# Supplementary Note: Antibody Replacements at the Phe36 Surface of a Nucleotidyltransferase Domain

## The target and its site

The target is a polymerase beta nucleotidyltransferase domain-containing protein from Candidatus Wolfebacteria, possibly one domain of a longer chain. Every structure and every binding outcome here is computed, and none is an experimental measurement.

Target sequence: MDEALIILFGSRAKGTARESSDFDVAVLKDHPIDYFGSEFGDMLRFMSEKFHMPYDRIDLVDLFDASPLLWHEAATHGKLLQGIEGQFVGFKIRAWKRFMGAQKLYRMRFTHLAEKMKTFT

The binder is an antibody Fv. H: marks its heavy chain and L: its light chain; residues without a prefix belong to the target. Numbering runs sequentially along each chain.

Starting design: VH: EVQLVESGGGLVQPGGSLRLSCAASGFTVSSYSMHWVRQAPGKGLEWVASINLRIGKTSYADSVKGRFTISADTSKNTAYLQMNSLRAEDTAVYYCARFKDPTDYSDRYAIYLDYWGQGTLVTVSS VL: DIQMTQSPSSLSASVGDRVTITCRASQSIAKILAWYQQKPGKAPKLLIYSASNLQSGVPSRFSGSRSGTDFTLTISSLQPEDFATYYCQQVFSYFTFGQGTKVEIK

In silico complex, binder last:
């Protein structure tokens, strides 16, 4: 956990959360989380104890191989809970680059759909 | 079209050895955690072993530790279970299964065994 | 370490019946629980993940719910193809399967 970025994101980071809302917690390490073994449960326990989050309401998310959209969500409104600030800045820059690349593909698909709509009229 | 095909089961005497194979198609075994789950006749499911080449980890149930070895050959896209010092209690159908873990925001809690083979029967009897 | 206690071990039911199967975890596993269906001579098939999410292609008569460490699989109106054995599985830390519930025709 010492070398991980731990980021609160989602509704609680945006300030739109209800008391019943889950805690969306993103983790970026130099390797993917082992969801099979004890690592996943140990991380939930660590988050609960260190950040005083209800154990059963933590939505832990691995950023290692995550999509550009998930990186964007964590970067844009995320609050760094633990990790090196310089690494968090680097993460945000990479997230924006990945998101802009994905936006190009989304716009290409929208343009394609718009052309198809013209052929129906 | 993900497929898993187990082979190598059969009749073996106590103390003997067998090697099970799980040939995969439609995905690369090096990208997933691969598991063996067994089911004794008329009994429930029991996890046996796993290999995850993404993180370089193998794991074993206590009941098979020191006797079974899980491995994979990426060039053949195949996982293996080497079973040594077999006992009557090891008699079961052995399933190979692929572990699904989260990969996306909408997929965060999709954690399960998503594809299973048909199984291969191992009978340990004198 | 994490034990799953599944009940009942078997039940008899008729087509159209509402069927409820429960699993209790020995400690909190959040919502990280899957339900599988297994027919004789076949591999298990995933029905529900994350306690309540239906897998693609699974009929809507199947549902899952959670109350603390108690998890429930419900079949709202049993169909002939639903006679099978059902297993819960915790995937919070390693695997532990419940003992299974055999659903038999009455």

The site centers on an aromatic patch, target Tyr35, Phe36 and Phe40, bordered by acidic residues that include Asp34, Asp56, Asp59 and Asp65. In the starting model, H:Phe99 and L:Tyr94 cover Phe36, H:Tyr109 lies on Phe40, and H:Arg54, H:Lys57 and L:Arg66 form salt bridges with Asp65, Asp34 and Asp56.

## Target Phe36 and the CDR-L3 loop

Step 1 combines H:R54V and H:I55T in CDR-H2 with L:Y94L in CDR-L3. Relative to the best design so far, here the starting design, this trio is predicted to bind far worse, and it is not carried forward. Beforehand, H:Arg54 pairs with target Asp65, H:Ile55 covers Pro32 and Asp34, and L:Tyr94 lies on Phe36 and Gly37. The variant's modelled placement is too uncertain to read new contacts. Uncharged valine cannot keep the salt bridge, which may contribute, but the three effects cannot be separated.

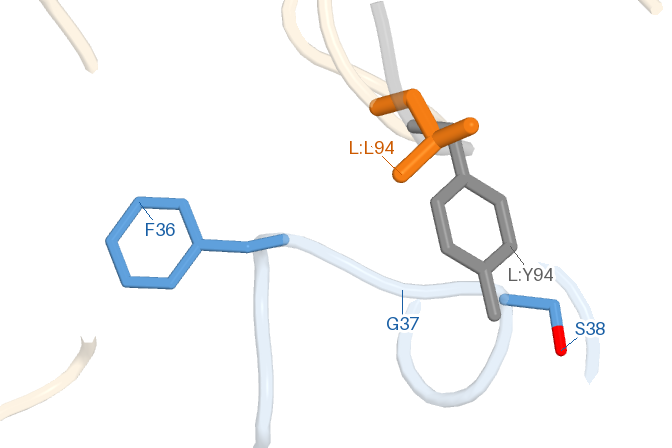
Close-up of L:Y94L near target Phe36, Gly37 and Ser38, with the old side chain gray, the new one orange and target residues blue. Dashes in these pictures mark polar contacts in a single prediction; the discussion ignores those that don't recur across predictions.

Step 2 tests L:Y94N alone. Flagging L:Y94N — predicted to be looser than the best design so far, which stays unchanged. The backbone hydrogen bond between L:94 and target Phe36 survives, but the side chain's packing on Phe36 and Gly37 disappears. Asparagine is smaller and polar, so it probably offers the aromatic surface too little.

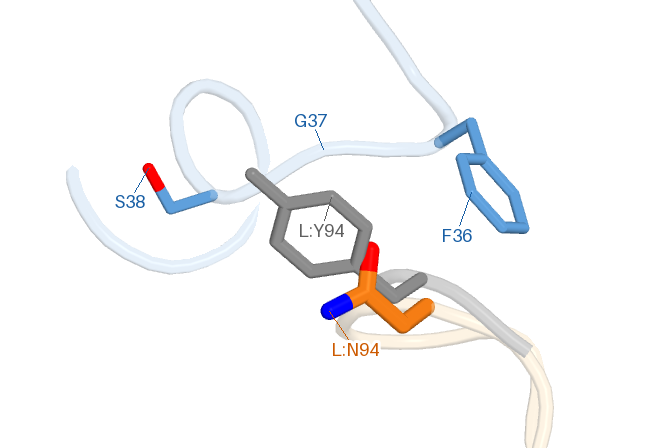
Close-up of L:Y94N near target Phe36, Gly37 and Ser38.

## The acidic rim and the Asp59 strand

Step 3 joins H:I55L in CDR-H2, H:R108P in CDR-H3 and L:F95S in CDR-L3. After these replacements, the predicted affinity for the target is higher, and the trio becomes the best design so far. H:Leu55 keeps Pro32 and Asp34, and L:Ser95 still touches Phe36, joined there by L:Val91. H:Pro108 stays against Asp59 but gives up arginine's salt bridges with Asp24 and Asp59. The contacts do not explain why the prediction improves, and no single replacement can be credited.

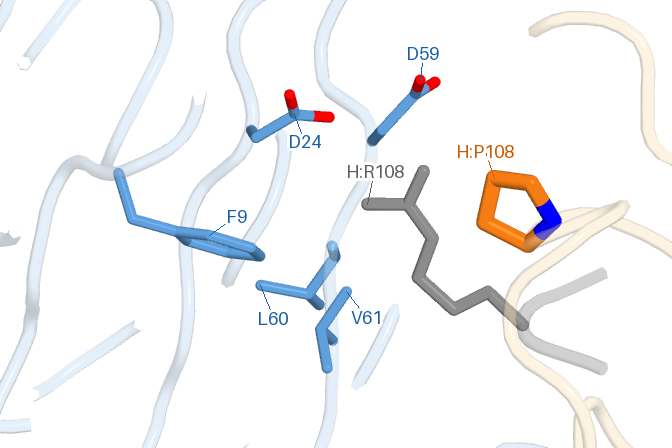
Close-up of H:R108P near target Phe9, Asp24, Asp59, Leu60 and Val61.

Step 4 brings H:R54E, H:P108L and L:I32L, the last in CDR-L1. Variant H:R54E, H:P108L, L:I32L, modelled against the target: no clear change in predicted affinity, so the best design so far stands. H:Glu54 still touches Pro32, but its negative charge now sits close to Asp65, where arginine formed a salt bridge. H:Leu108 adds Val61, L:Leu32 remains on Phe40, and H:Tyr109 gains Leu44 and Ile58; L:Val91 loses Phe36 and L:Phe92 loses Tyr55. The added nonpolar contacts may offset the unfavorable charge.

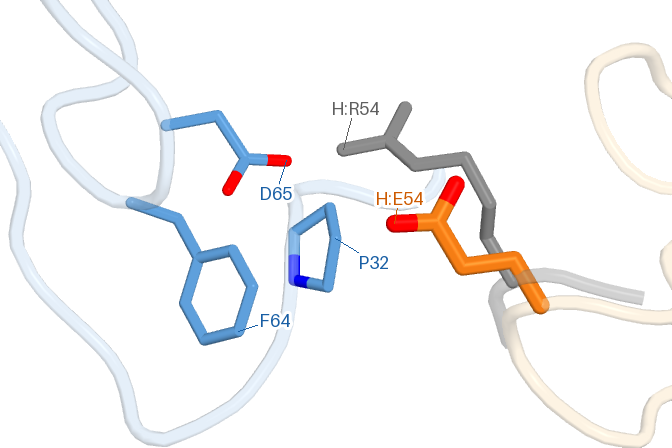
Close-up of H:R54E near target Pro32, Phe64 and Asp65.

Step 5 changes one CDR-H1 residue, H:H35V. If this binder is edited by H:H35V, it is predicted to bind the target about as strongly; the replacement is not adopted. Histidine and valine both pack against Phe36, and L:Phe92 additionally reaches Leu44. A modest nonpolar side chain seems sufficient here.

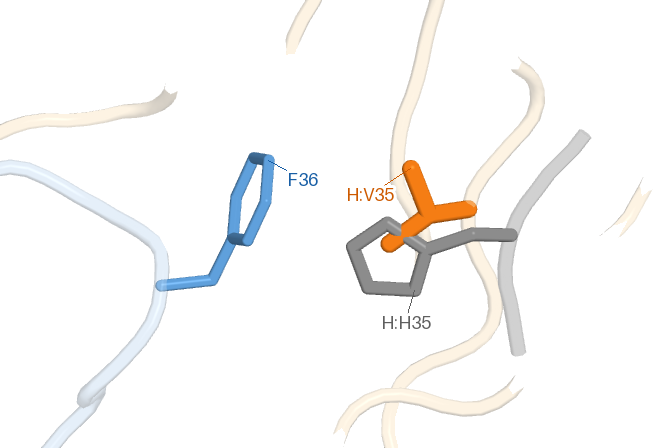
Close-up of H:H35V near target Phe36.

Step 6 makes L:V91T alone in CDR-L3. Relative to the best design so far, L:V91T is predicted to bind about the same, and it is not carried forward. Valine's packing on Phe36 shrinks to a marginal contact with Tyr35 and Phe36, while L:Tyr94 picks up Ser38. Valine and threonine are similar in size, which may be why little changes.

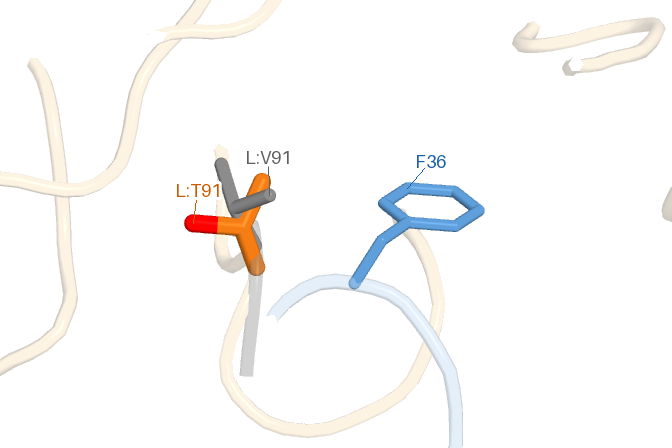
Close-up of L:V91T near target Phe36.

Step 7 combines H:L55I, H:K57S and H:P108D. Flagging H:L55I, H:K57S, H:P108D — predicted to be indistinguishable from the best design so far, which is kept. H:Ile55 holds Asp34 but leaves Pro32, H:Ser57 loses lysine's salt bridge with Asp34, and H:Asp108 has no stable target contact. Meanwhile, H:Tyr109 packs on Leu60 and hydrogen-bonds to its backbone, which may compensate for the lost charge pair.

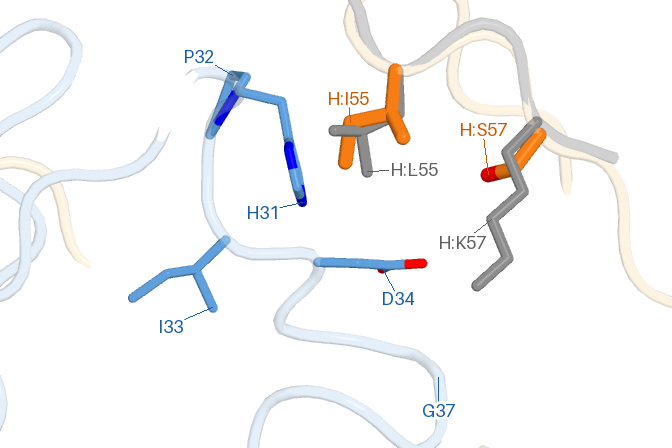
Close-up of H:L55I and H:K57S near target His31, Pro32, Ile33, Asp34 and Gly37.

## The CDR-H3 aromatics

Step 8 combines H:K57M with two CDR-H3 replacements, H:P102Y and H:Y109L. After this trio, the predicted affinity for the target is much lower, and the best design so far stays in place. H:Met57 touches Asp34 without the salt bridge, and H:Tyr102 still covers Tyr35. H:Leu109 packs on Phe40 and Asp59 but loses tyrosine's hydrogen bond to the Ile58 backbone. A new salt bridge from L:Lys31 to Asp22 does not make up the difference. Leucine has no hydroxyl to replace that hydrogen bond, a likely but unisolated part of the loss.

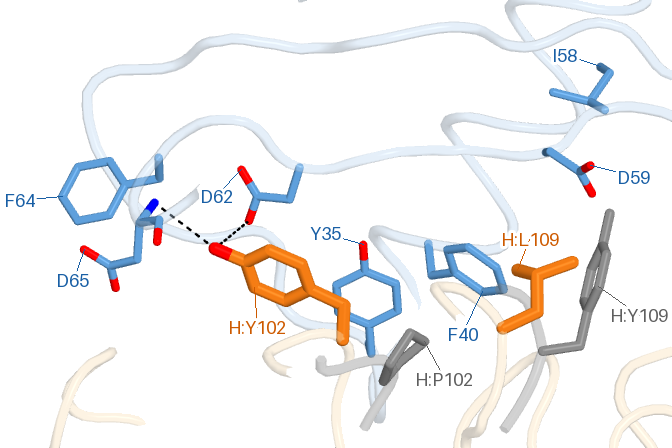
Close-up of H:Y109L and H:P102Y near target Tyr35, Phe40, Ile58, Asp59, Asp62, Phe64 and Asp65.

Step 9 joins H:F99L and H:Y105F with L:Y94S. Variant H:F99L, H:Y105F, L:Y94S, modelled against the target: a large predicted loss in affinity, so nothing is carried forward. H:Leu99 keeps Phe36 but loses Tyr35. H:Phe105 loses Ala66 and the hydrogen bond to the Asp62 backbone, and L:Ser94 retains only its backbone bond to Phe36. Reduced aromatic cover over Tyr35 and Phe36 is a plausible shared cause.

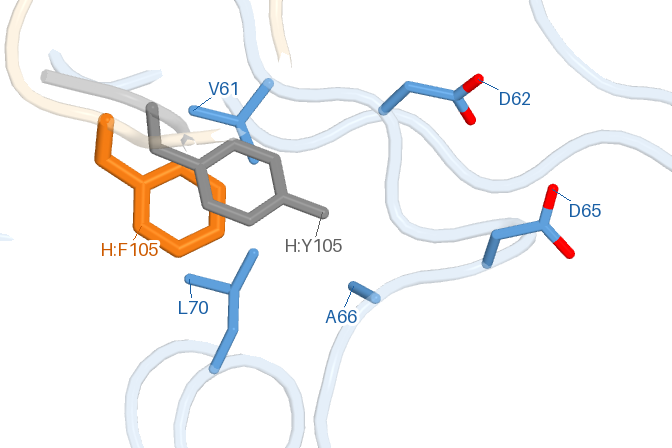
Close-up of H:Y105F near target Val61, Asp62, Asp65, Ala66 and Leu70.

Step 10 places H:F99S and H:D101Y in CDR-H3 and L:S28K in CDR-L1. If this binder is edited by these three, it is predicted to bind the target far less strongly, and the best design so far remains. Previously, H:Phe99 covers Tyr35 and Phe36, H:Asp101 lies on Tyr35, and L:Ser28 only grazes Tyr55. No dependable arrangement emerges for the variant, so its contacts stay unknown. Small, polar serine is a poor substitute for phenylalanine against aromatic residues, though its share is not isolated.

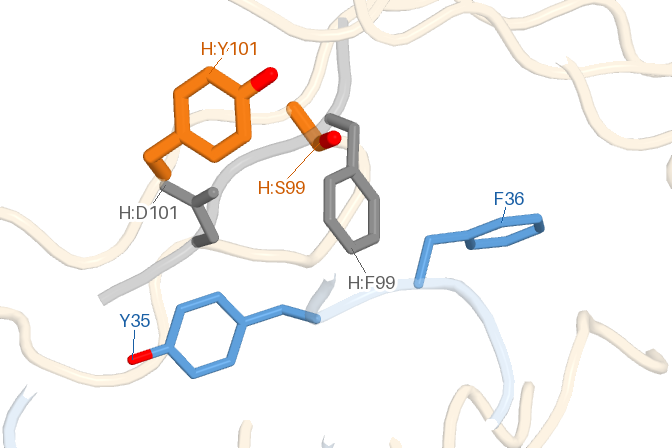
Close-up of H:F99S and H:D101Y near target Tyr35 and Phe36, with the variant laid onto the earlier design's pose.

## The outer loops and the Phe40 helix

Step 11 combines H:G56D in CDR-H2, H:D101T in CDR-H3 and L:V91T. Relative to the best design so far, this trio is predicted to bind more tightly, and it becomes the new best. H:Asp56 has no stable contact, H:Thr101 keeps Tyr35, and L:Thr91 only skims Tyr35 and Phe36. The unchanged H:Asp104 now packs on Ala66 and hydrogen-bonds to both the backbone and side chain of Ser67, while H:Tyr105 leaves Val61. Those polar contacts may support the gain; L:V91T alone shows no clear change in step 6, but the credit remains shared.

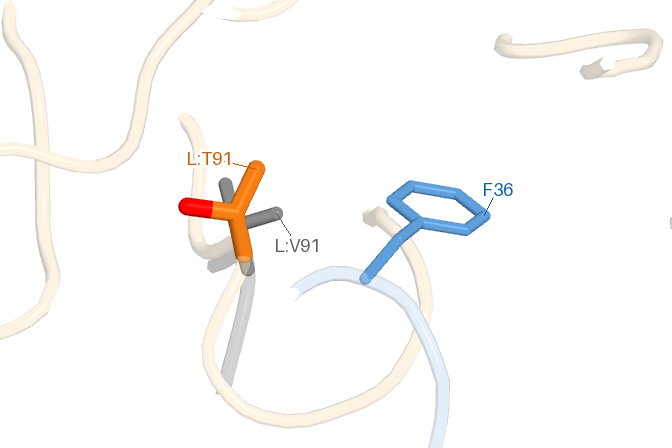
Close-up of L:V91T near target Phe36.

Step 12 brings H:L55R, H:Y105N and L:F92P. Flagging H:L55R, H:Y105N, L:F92P — predicted to be much looser than the best design so far, which is retained. H:Arg55 gains a salt bridge with Glu39 and a hydrogen bond to the Pro32 backbone, but leaves Asp34. H:Asn105 barely meets Ser67, L:Pro92 trades Gly41 and Tyr55 for Phe40, and H:Asp104 loses Ala66 and Ser67. The loss of these polar contacts may outweigh the new charge pair.

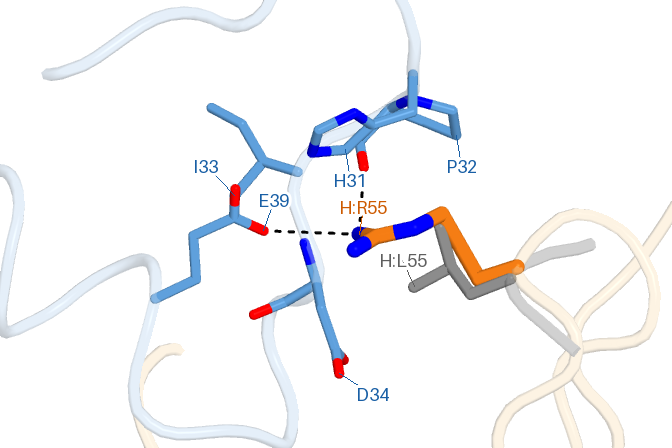
Close-up of H:L55R near target His31, Pro32, Ile33, Asp34 and Glu39.

Step 13 tests L:I32A alone in CDR-L1. After L:I32A, the predicted affinity for the target is higher, and this becomes the best design so far. Isoleucine's packing on Phe40 vanishes, and alanine makes no stable contact. L:Ser95 also leaves Phe36, while L:Ser28 gains Tyr55 and L:Tyr94 gains Ser38. The smaller side chain may let neighboring residues settle better, though the contacts explain the gain only partly.

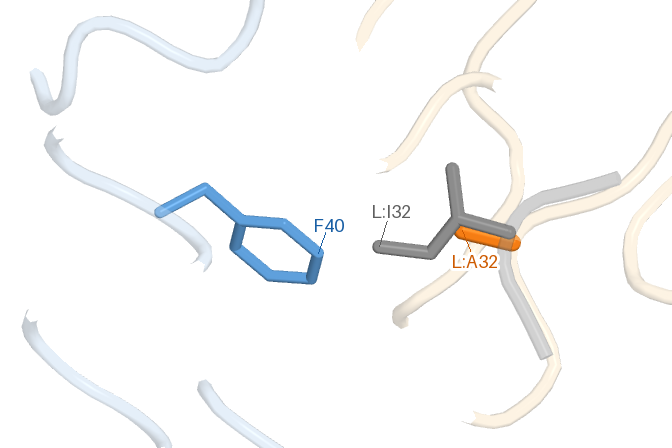
Close-up of L:I32A near target Phe40.

## Target Tyr35 and the surrounding loops

Step 14 joins H:H35F, H:P102W and L:S93H. Variant H:H35F, H:P102W, L:S93H, modelled against the target: a large predicted loss in affinity, and the best design so far is unchanged. H:Phe35 still covers Phe36 and L:His93 packs on Ser38, but H:Trp102 has only a fleeting contact with Tyr35. H:Asp104 loses Ala66 and Ser67, despite a new L:Lys31 salt bridge with Asp59. Tryptophan's bulk may fit poorly where proline sat, but the trio leaves this unproven.

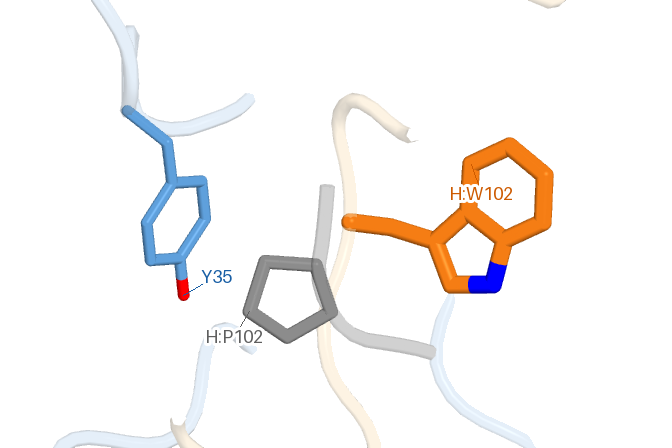
Close-up of H:P102W near target Tyr35.

Step 15 combines H:I111Y in CDR-H3 with L:S93E and L:Y94L. If this binder is edited by these three, it is predicted to bind the target less strongly, so they are not adopted. H:Tyr111 keeps Tyr35 and Phe40, and L:Glu93 packs on Ser38. L:Leu94 retains Phe36 and its backbone hydrogen bond but loses Gly37 and Ser38. Leucine's smaller, nonaromatic side chain may cover this surface less well.

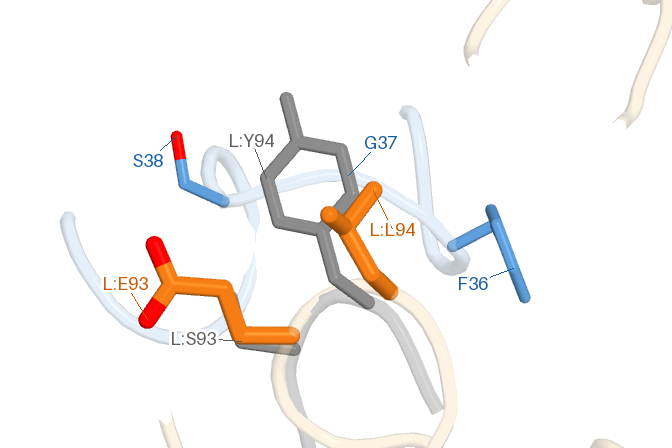
Close-up of L:Y94L and L:S93E near target Phe36, Gly37 and Ser38.

Step 16 brings H:R54M, H:K57Y and H:Y109R. Relative to the best design so far, this trio is predicted to bind far worse, and it is set aside. Before the change, H:Arg54 and H:Lys57 pair with Asp65 and Asp34, while H:Tyr109 packs on Phe40 and Leu44 and hydrogen-bonds to the Ile58 backbone. The variant's position is not modelled reliably enough to compare contacts. Removing both positive charges opposite aspartates is one plausible cause.

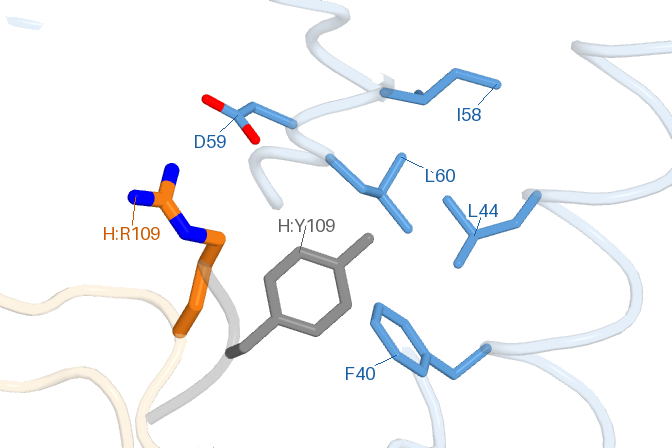
Close-up of H:Y109R near target Phe40, Leu44, Ile58, Asp59 and Leu60, with the variant laid onto the earlier design's pose.

Step 17 combines H:R54N, H:T101S and H:P108G. Flagging H:R54N, H:T101S, H:P108G — predicted to be much looser than the best design so far, which again stands. H:Asn54 touches Pro32 but loses the Asp65 salt bridge, H:Ser101 leaves Tyr35, and H:Gly108 gives up Asp59 for slight contact with Leu60 and Val61. H:Trp47 also loses Phe36, and H:Asp104 loses Ala66 and its hydrogen bond to the Ser67 backbone. Smaller side chains at all three positions probably leave less contact, with no one replacement singled out.

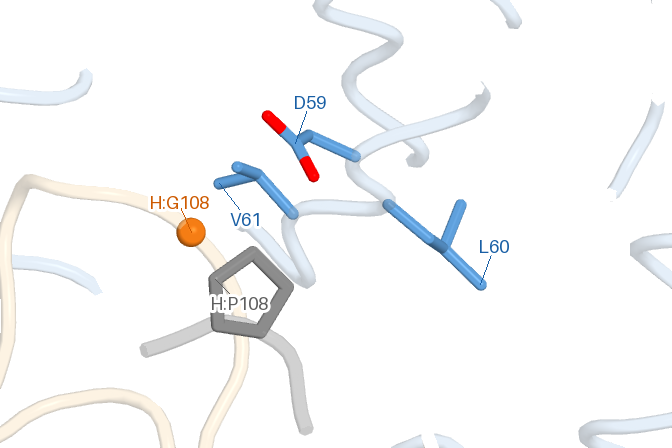
Close-up of H:P108G near target Asp59, Leu60 and Val61.

## The assembled interface

The overall best is the design reached at step 13. It carries H:I55L, H:G56D, H:D101T, H:R108P, L:I32A, L:V91T and L:F95S, and its predicted binding is far stronger than that of the starting design.

Final design: VH: EVQLVESGGGLVQPGGSLRLSCAASGFTVSSYSMHWVRQAPGKGLEWVASINLRLDKTSYADSVKGRFTISADTSKNTAYLQMNSLRAEDTAVYYCARFKTPTDYSDPYAIYLDYWGQGTLVTVSS VL: DIQMTQSPSSLSASVGDRVTITCRASQSIAKALAWYQQKPGKAPKLLIYSASNLQSGVPSRFSGSRSGTDFTLTISSLQPEDFATYYCQQTFSYSTFGQGTKVEIK

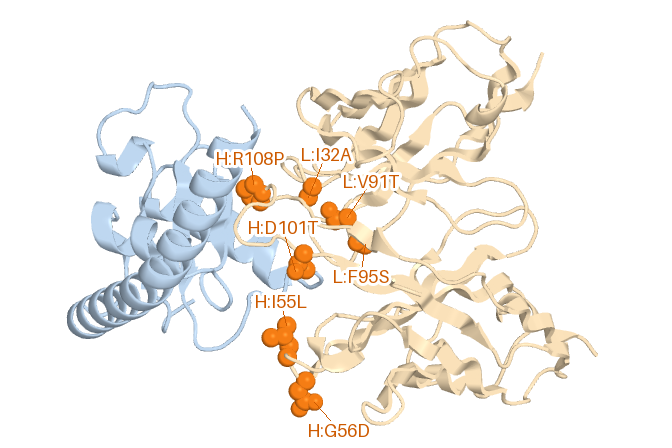
The whole final complex, with the target pale blue, the binder pale orange and side chains that differ from the start shown as orange spheres.

## What this target wants from a binder

The predictions favor aromatic cover over target Tyr35, Phe36 and Phe40. The clearest case is L:Tyr94: asparagine alone weakens predicted binding, and leucine and serine appear only in weaker combinations. H:Phe99 and H:Tyr109 also look worth keeping, although their replacements are never tested alone.

Around this patch, the predictions favor a leucine or isoleucine at H:55, a compact proline at H:102, and H:Asp104 within reach of Ser67. Position H:35 accepts histidine or valine, L:91 accepts valine or threonine, and L:32 favors alanine over isoleucine.

Positive charge suits the acidic rim, but with caveats. H:Arg54 faces Asp65 and H:Lys57 faces Asp34, yet glutamate at H:54 and serine at H:57 each occur in combinations with little predicted change. At H:108, arginine's salt bridges are not essential: proline belongs to an improved trio, and leucine and aspartate to neutral ones.

The patterns to avoid are small or polar side chains facing the aromatic patch, bulky ones at H:102, and combinations that pull H:Asp104 away from Ser67. A new salt bridge alone is no assurance of stronger predicted binding, as steps 8, 12 and 14 show.